# Redesigning a minibinder for a DUF2703 protein

The target is a DUF2703 domain-containing protein from a Chloroflexota bacterium.

Target sequence: MRIQLLWYPDCPSHPQAREMLARTLKELGMDATVEEICVQDWDQAREHLFPGSPTFRIDGVDIDEDGAAAMGVALTCRTYDRPGSGFGPLPAKGQLAEAIRRAANL

Starting binder: LSEELKEYLKYFLSEYDREEVRRLAEEGNVEEAVKLLFKEIDEEVLQKFSLEQRNLYAIIKIIYAREKRRR

This is the structural model for those sequences.
Amino acid sequence: MRIQLLWYPDCPSHPQAREMLARTLKELGMDATVEEICVQDWDQAREHLFPGSPTFRIDGVDIDEDGAAAMGVALTCRTYDRPGSGFGPLPAKGQLAEAIRRAANL
Amino acid sequence: LSEELKEYLKYFLSEYDREEVRRLAEEGNVEEAVKLLFKEIDEEVLQKFSLEQRNLYAIIKIIYAREKRRR
């Protein structure tokens, strides 16, 4: 399982995103190759099809594909629509865990 | 469309007022207001936005896409 964490320095949620991913993998007992990618300008955002910071991709698939499509390529903070919790820069913990389980065929 | 979309649009326009968009929203033509806003804002305009403005704009895009999918 290969996970990419893409982030943009002007968005302050990256440390929390890193911690959330690490904790979720530990709680699920999952091994994954984690690559962190810093997106610094619009050229890099276009190159990575970056829909805002932070972005989680599991085997190349965004954990919120509909949200990524709505954002398009954007050098900004990501907006997650978190059921029951409103909008925010981080996914709900269950949202990340479910995406990891789905990729692991659980 | 939804009251949620109207509320975020009002907040966005308090930070980035566009007369025609605001008038459409006040007339209850929220979908037309949002579509006009999407047409007026391109990459060049987005690059000039503050981070807060970009975040509000992103929320509007997410709500609009969600409501279109639910149809």

Nothing here was tested at the bench: every structure and every effect on binding is a model's prediction.

## Mutant 1

Q: What does N55G+R66P do to the starting binder?

A: Predicted affinity decreases, and the starting design remains the incumbent. Both positions lie in the binder's fifth helix, where N55 grazes the target's T76, C77 and T79, and R66 forms a salt bridge with the target's D81. The mutant has no reliable bound structure. Glycine and proline both tend to destabilize helices, so either could be responsible.

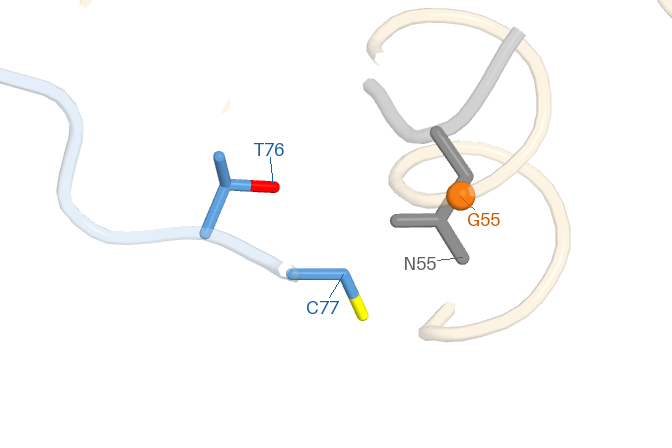
N55G beside the target's T76 and C77, with the old side chain in gray, the new one in orange and target residues in blue. These views use one predicted model apiece and draw its polar contacts as dashes; some don't hold up in repeat predictions, and the text doesn't count them.

## Mutant 2

Q: How does E43N+Q47H+I62L compare?

A: It is predicted to be harmless, with no clear gain, so the incumbent stays. In the binder's fourth helix, N43 still rests on the target's W42 but loses the salt bridge to its R46, and H47 leaves W42. In the fifth helix, L62 keeps the target's G67, T79 and F87 but drops M71. New hydrogen bonds from the binder's R54 and N55 to the target's T76 and T79 may offset these losses.

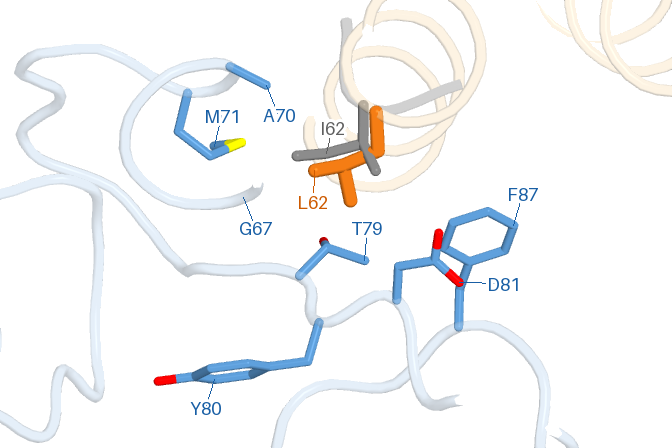
I62L among target residues including G67, M71, T79 and F87.

## Mutant 3

Q: What happens with R54F+K61L+I62K?

A: The mutant is predicted to bind worse. In the incumbent, R54 and K61 hydrogen-bond to the target's backbone at L75 and M71, which phenylalanine and leucine side chains cannot do. I62K also puts a charge where isoleucine lay against the target's M71 and F87. Any of these could matter, but no dependable complex emerges to tell them apart.

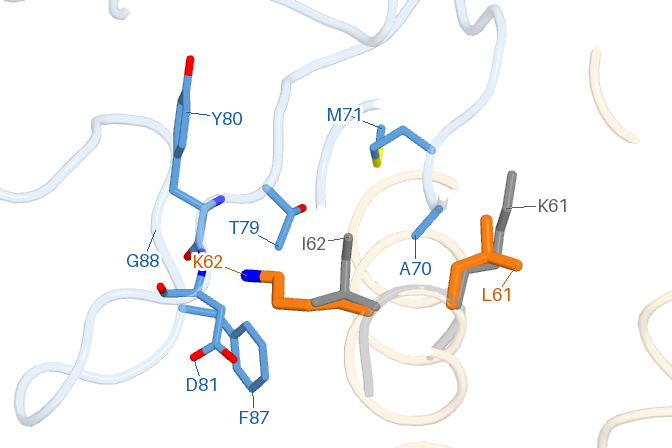
I62K and K61L near the target's M71, T79 and F87, with the mutant laid onto the earlier design's pose.

## Mutant 4

Q: What about two aromatics, E4W+K61Y?

A: Predicted affinity falls. E4, in the binder's first helix, lies against the target's F87, while K61 reaches the backbone of the target's M71. The mutant's placement is uncertain, so crowding by the rings and loss of lysine's hydrogen bond are only possible explanations.

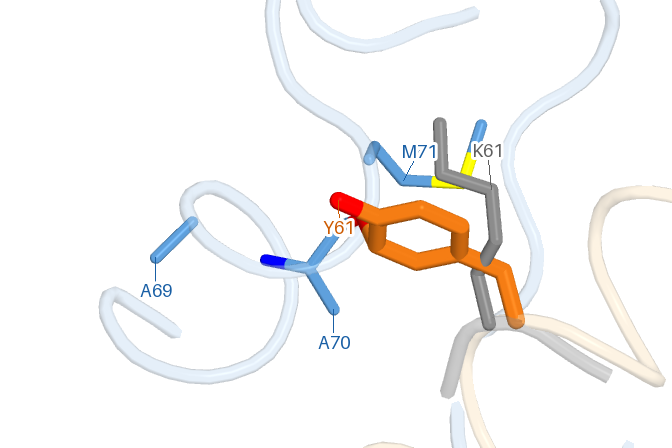
K61Y next to the target's A69, A70 and M71.

## Mutant 5

Q: Does I59L+I63R make a difference?

A: The pair is predicted to be tolerated, but does not replace the incumbent. Both binder isoleucines touched the target's F87. L59 shifts to the target's T79, while R63 stays on the ring, which suggests that position 63 can accept a long charged side chain. The binder's N55 gains hydrogen bonds to the target's T76 and C77 backbone, with no net benefit.

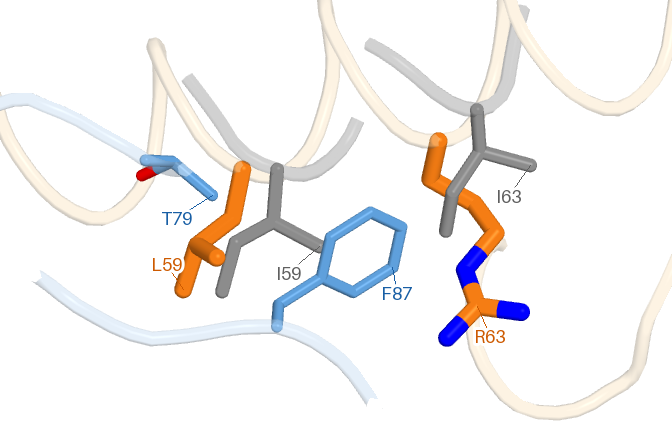
I59L and I63R with the target's T79 and F87.

## Mutant 6

Q: Where does F38I+I59M+E67D leave the binder?

A: Predicted affinity increases, and all three changes enter the new incumbent. Binder positions 38 and 67 make no lasting target contact before or after. Flexible M59 spans the target's T79 and F87, where isoleucine reached only F87. That is a plausible benefit, though it is not tested alone.

The binder's L51 also picks up the target's D10, N55 gains the same hydrogen bonds as in mutant 5, and R66 loses its salt bridge to the target's D81.

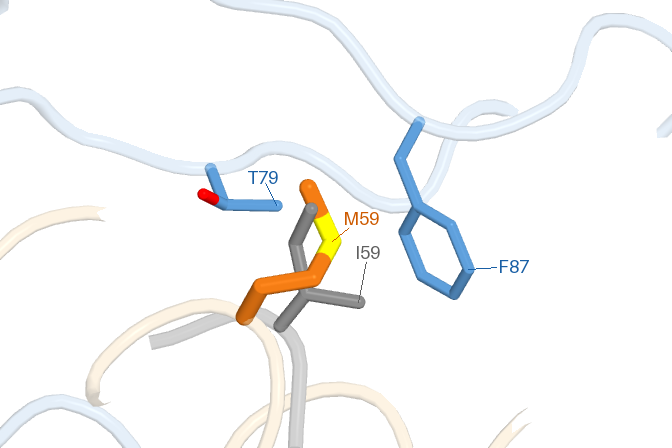
I59M beside the target's T79 and F87.

## Mutant 7

Q: What is the effect of I62V+I63M?

A: It is predicted to be helpful, and both changes are carried forward. The binder's smaller V62 gives up the target's G67 but keeps M71, T79 and F87, while M63 takes over isoleucine's contact with F87. Both positions stay hydrophobic and may fit more comfortably, but the contacts show no obvious source of the gain.

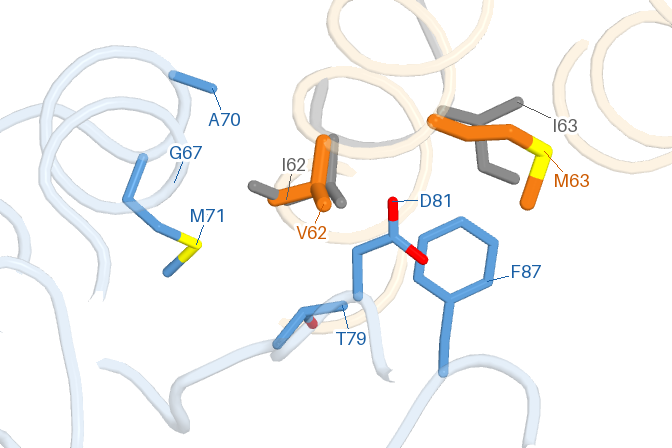
I62V and I63M near the target's G67, M71, T79 and F87.

## Mutant 8

Q: How does A25L+I38P+E43I fare?

A: Predicted affinity falls sharply, and the binder no longer settles convincingly on the target. Its E43 had packed against the target's W42 and R46 and paired with the arginine's charge. Yet mutant 2 lost that salt bridge without harm. A25 and I38 have no steady target contact, so damage to the fold, especially from proline in the third helix, is another candidate.

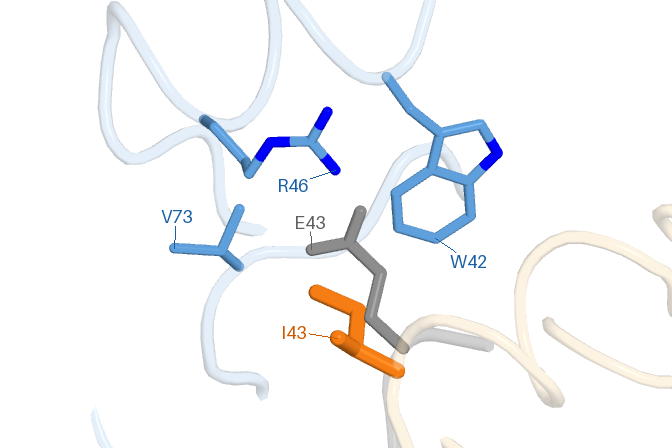
E43I with the target's W42, R46 and V73.

## Mutant 9

Q: What comes of E4I+M59I?

A: This pair is predicted to be harmful. Binder position 4 loses its faint contact with the target's F87. Back as isoleucine, position 59 leaves F87 and only brushes the target's T79. The binder's R66 regains its salt bridge to the target's D81, without rescuing the result. This fits a preference for methionine's reach, though E4I may contribute.

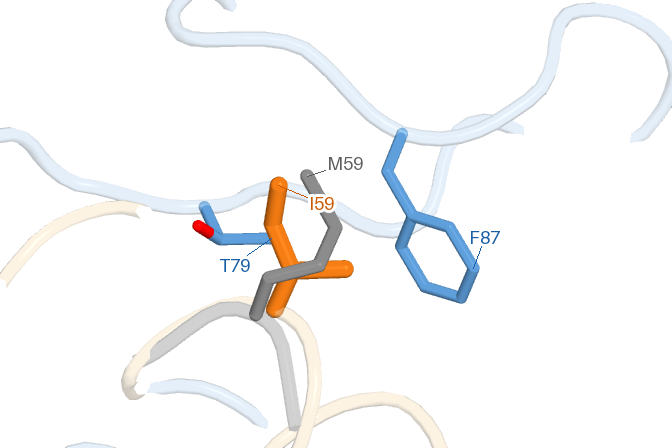
M59I near the target's T79 and F87.

## Mutant 10

Q: And E43K+K61S?

A: It is predicted to bind far worse, with no trustworthy bound structure. Binder K43 would put a positive charge beside the target's R46, likely turning attraction into repulsion. S61 is probably too short to reproduce lysine's hydrogen bond to the backbone of the target's M71. The two effects cannot be separated.

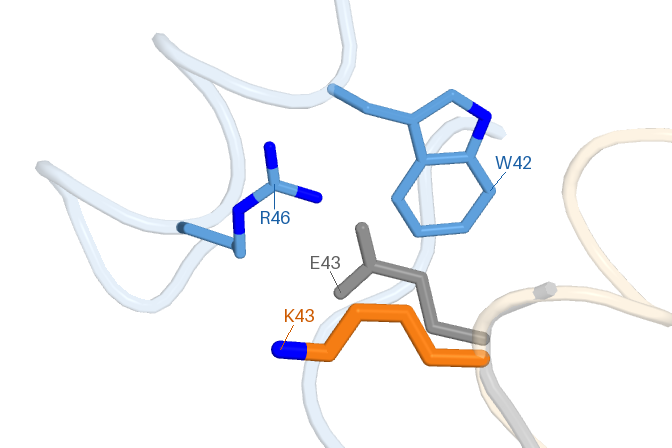
E43K beside the target's W42 and R46.

## Mutant 11

Q: Does L51I, a swap between isomers, matter?

A: Predicted affinity decreases. Early in the binder's fifth helix, L51 touches the target's D10 and C77, whereas I51 keeps only C77. Isoleucine branches closer to the backbone, and that shape seems less able to span the two target loops.

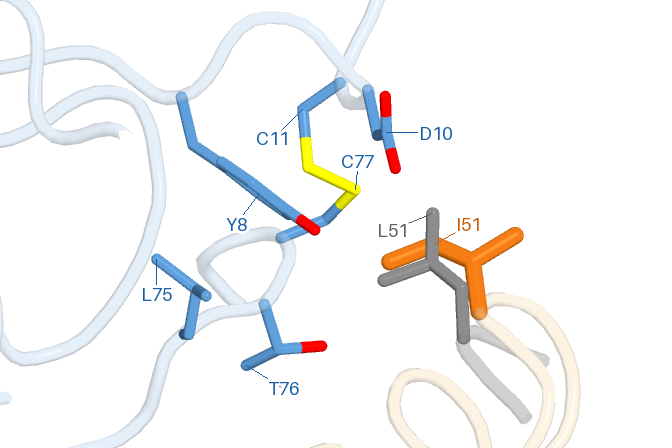
L51I among target residues including D10, T76 and C77.

## Mutant 12

Q: What does M59W+K61M do?

A: The pair is predicted to be severely damaging. Tryptophan may be too bulky where the binder's M59 lay across the target's T79 and F87. M61 has roughly lysine's length but no amine to offer the backbone of the target's M71. Without a credible complex, both explanations remain inferences.

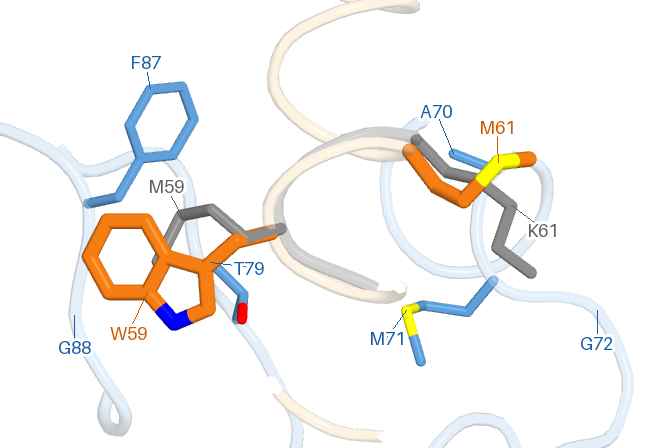
M59W and K61M near the target's M71, T79 and F87.

## Mutant 13

Q: How does the binder respond to L46E?

A: Predicted affinity falls. Like the leucine it replaces, binder E46 rests on the target's W42, and it adds a salt bridge to the target's R46. However, the binder's E43 loses its contacts with both residues. The salt bridge has apparently just changed hands, at the price of a hydrophobic partner for the tryptophan.

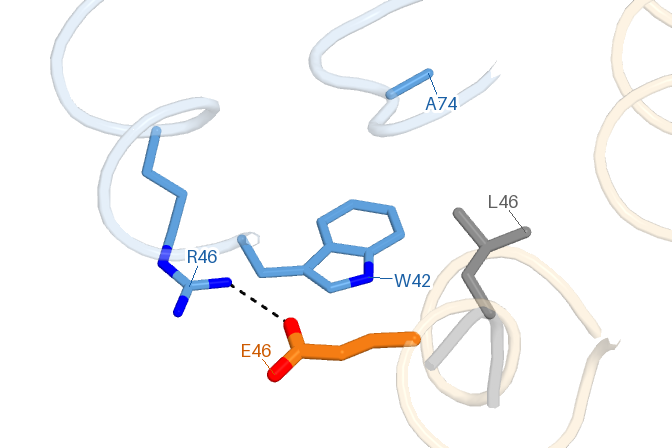
L46E with the target's W42, R46 and A74.

## Mutant 14

Q: What follows from E4I+L51W+K61V?

A: A large decrease in predicted affinity. Binder I4 has no lasting target contact, and W51 trades the target's D10 for C11 and P12 while keeping C77. V61 packs against the target's A70 and M71 but cannot make lysine's hydrogen bond. The binder's R54 also loses its bond to the backbone of the target's L75. New contacts elsewhere seem not to make up for these two anchors, though no single change can be blamed.

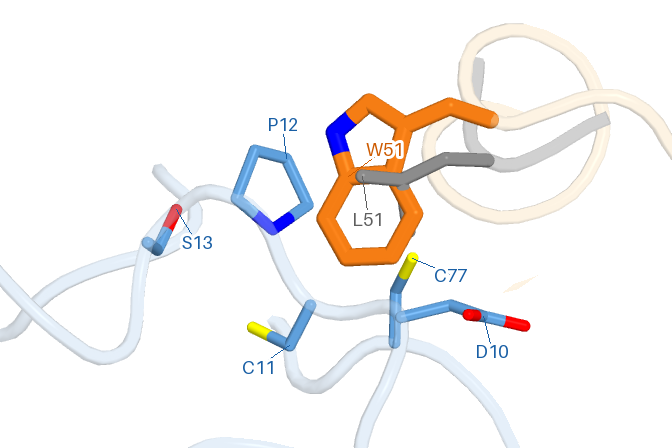
L51W near the target's D10, C11, P12 and C77, with the old binder laid onto the new pose.

## Mutant 15

Q: What happens with V62R alone?

A: It is predicted to be very harmful. Binder R62 keeps valine's contacts with the target's M71, T79 and F87, and adds packing on G67, a salt bridge to D64 and a hydrogen bond to the T79 backbone. Those additions do not explain the loss. The likely cost is burying a large, charged group in a mostly nonpolar site.

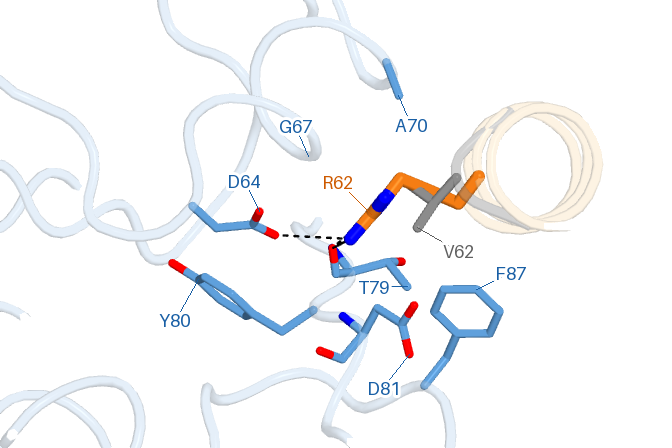
V62R among target residues including D64, G67, T79 and F87.

## Mutant 16

Q: How does S50P+K68L turn out?

A: It is predicted to be advantageous and becomes the incumbent. Neither binder position has steady target contact before or after, though neighboring L51 gains the target's T76. Proline may stiffen the loop leading into the fifth helix, and L68 may stabilize that helix, but the contacts cannot settle which change helps.

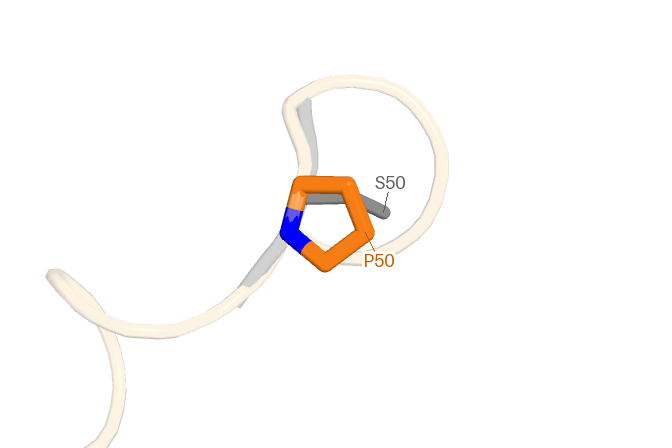
S50P, with no target residue close enough to be drawn.

## Mutant 17

Q: What does A58G do?

A: Predicted affinity rises, and the change is kept. The binder's A58 pressed against the target's M71, whereas G58 only skims M71 and T79. Glycine usually costs helix stability, but removing the methyl group here may let the helix sit more comfortably against the target.

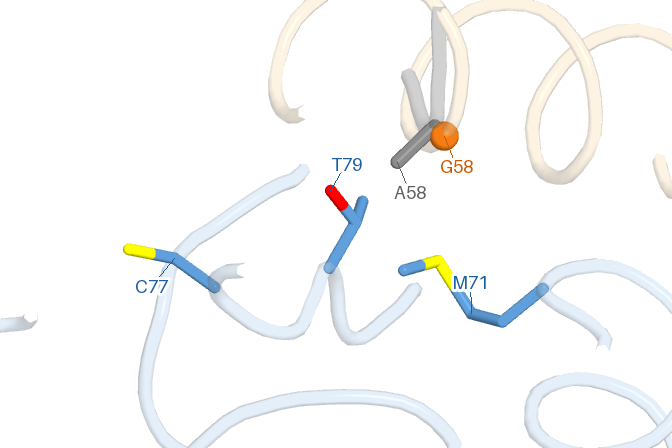
A58G near the target's M71, C77 and T79.

## The final design

Mutant 17 is the best design overall and is predicted to bind far better than the start, with a confidently modelled interface. It carries F38I+S50P+A58G+I59M+I62V+I63M+E67D+K68L.

Final binder: LSEELKEYLKYFLSEYDREEVRRLAEEGNVEEAVKLLIKEIDEEVLQKFPLEQRNLYGMIKVMYARDLRRR

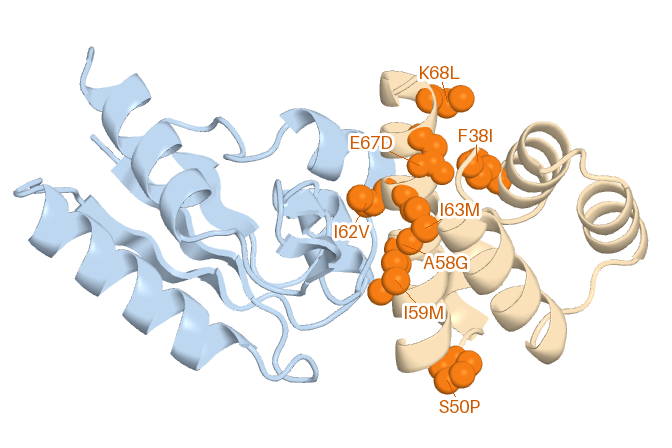
The whole final complex, with the target in pale blue, the binder in pale orange and side chains that differ from the start as orange spheres.

## What this target wants

The predictions favor a binder whose fifth helix presents modest hydrophobic side chains to the target's M71, T79 and F87: valine at 62, methionine at 59 and 63, and glycine at 58 to leave room. Leucine is preferred at binder position 51, against the target's Y8, D10, T76 and C77.

Polar anchors accompany that packing. The binder's R54, N55 and K61 hydrogen-bond to the target's backbone at L75, C77 and M71, respectively. Every mutant replacing one of them is predicted to bind worse, though always alongside other changes. On the fourth helix, the binder's E43, L46 and Q47 cover the target's W42, with E43 pairing with the target's R46.

The clearest things to avoid in the binder are arginine at 62, isoleucine at 51 and glutamate at 46. Tryptophan at 51 or 59, lysine at 43 and proline within helices are also suspect, on evidence from combined changes. Extra salt bridges do not guarantee higher predicted affinity, which here seems to depend more on fit.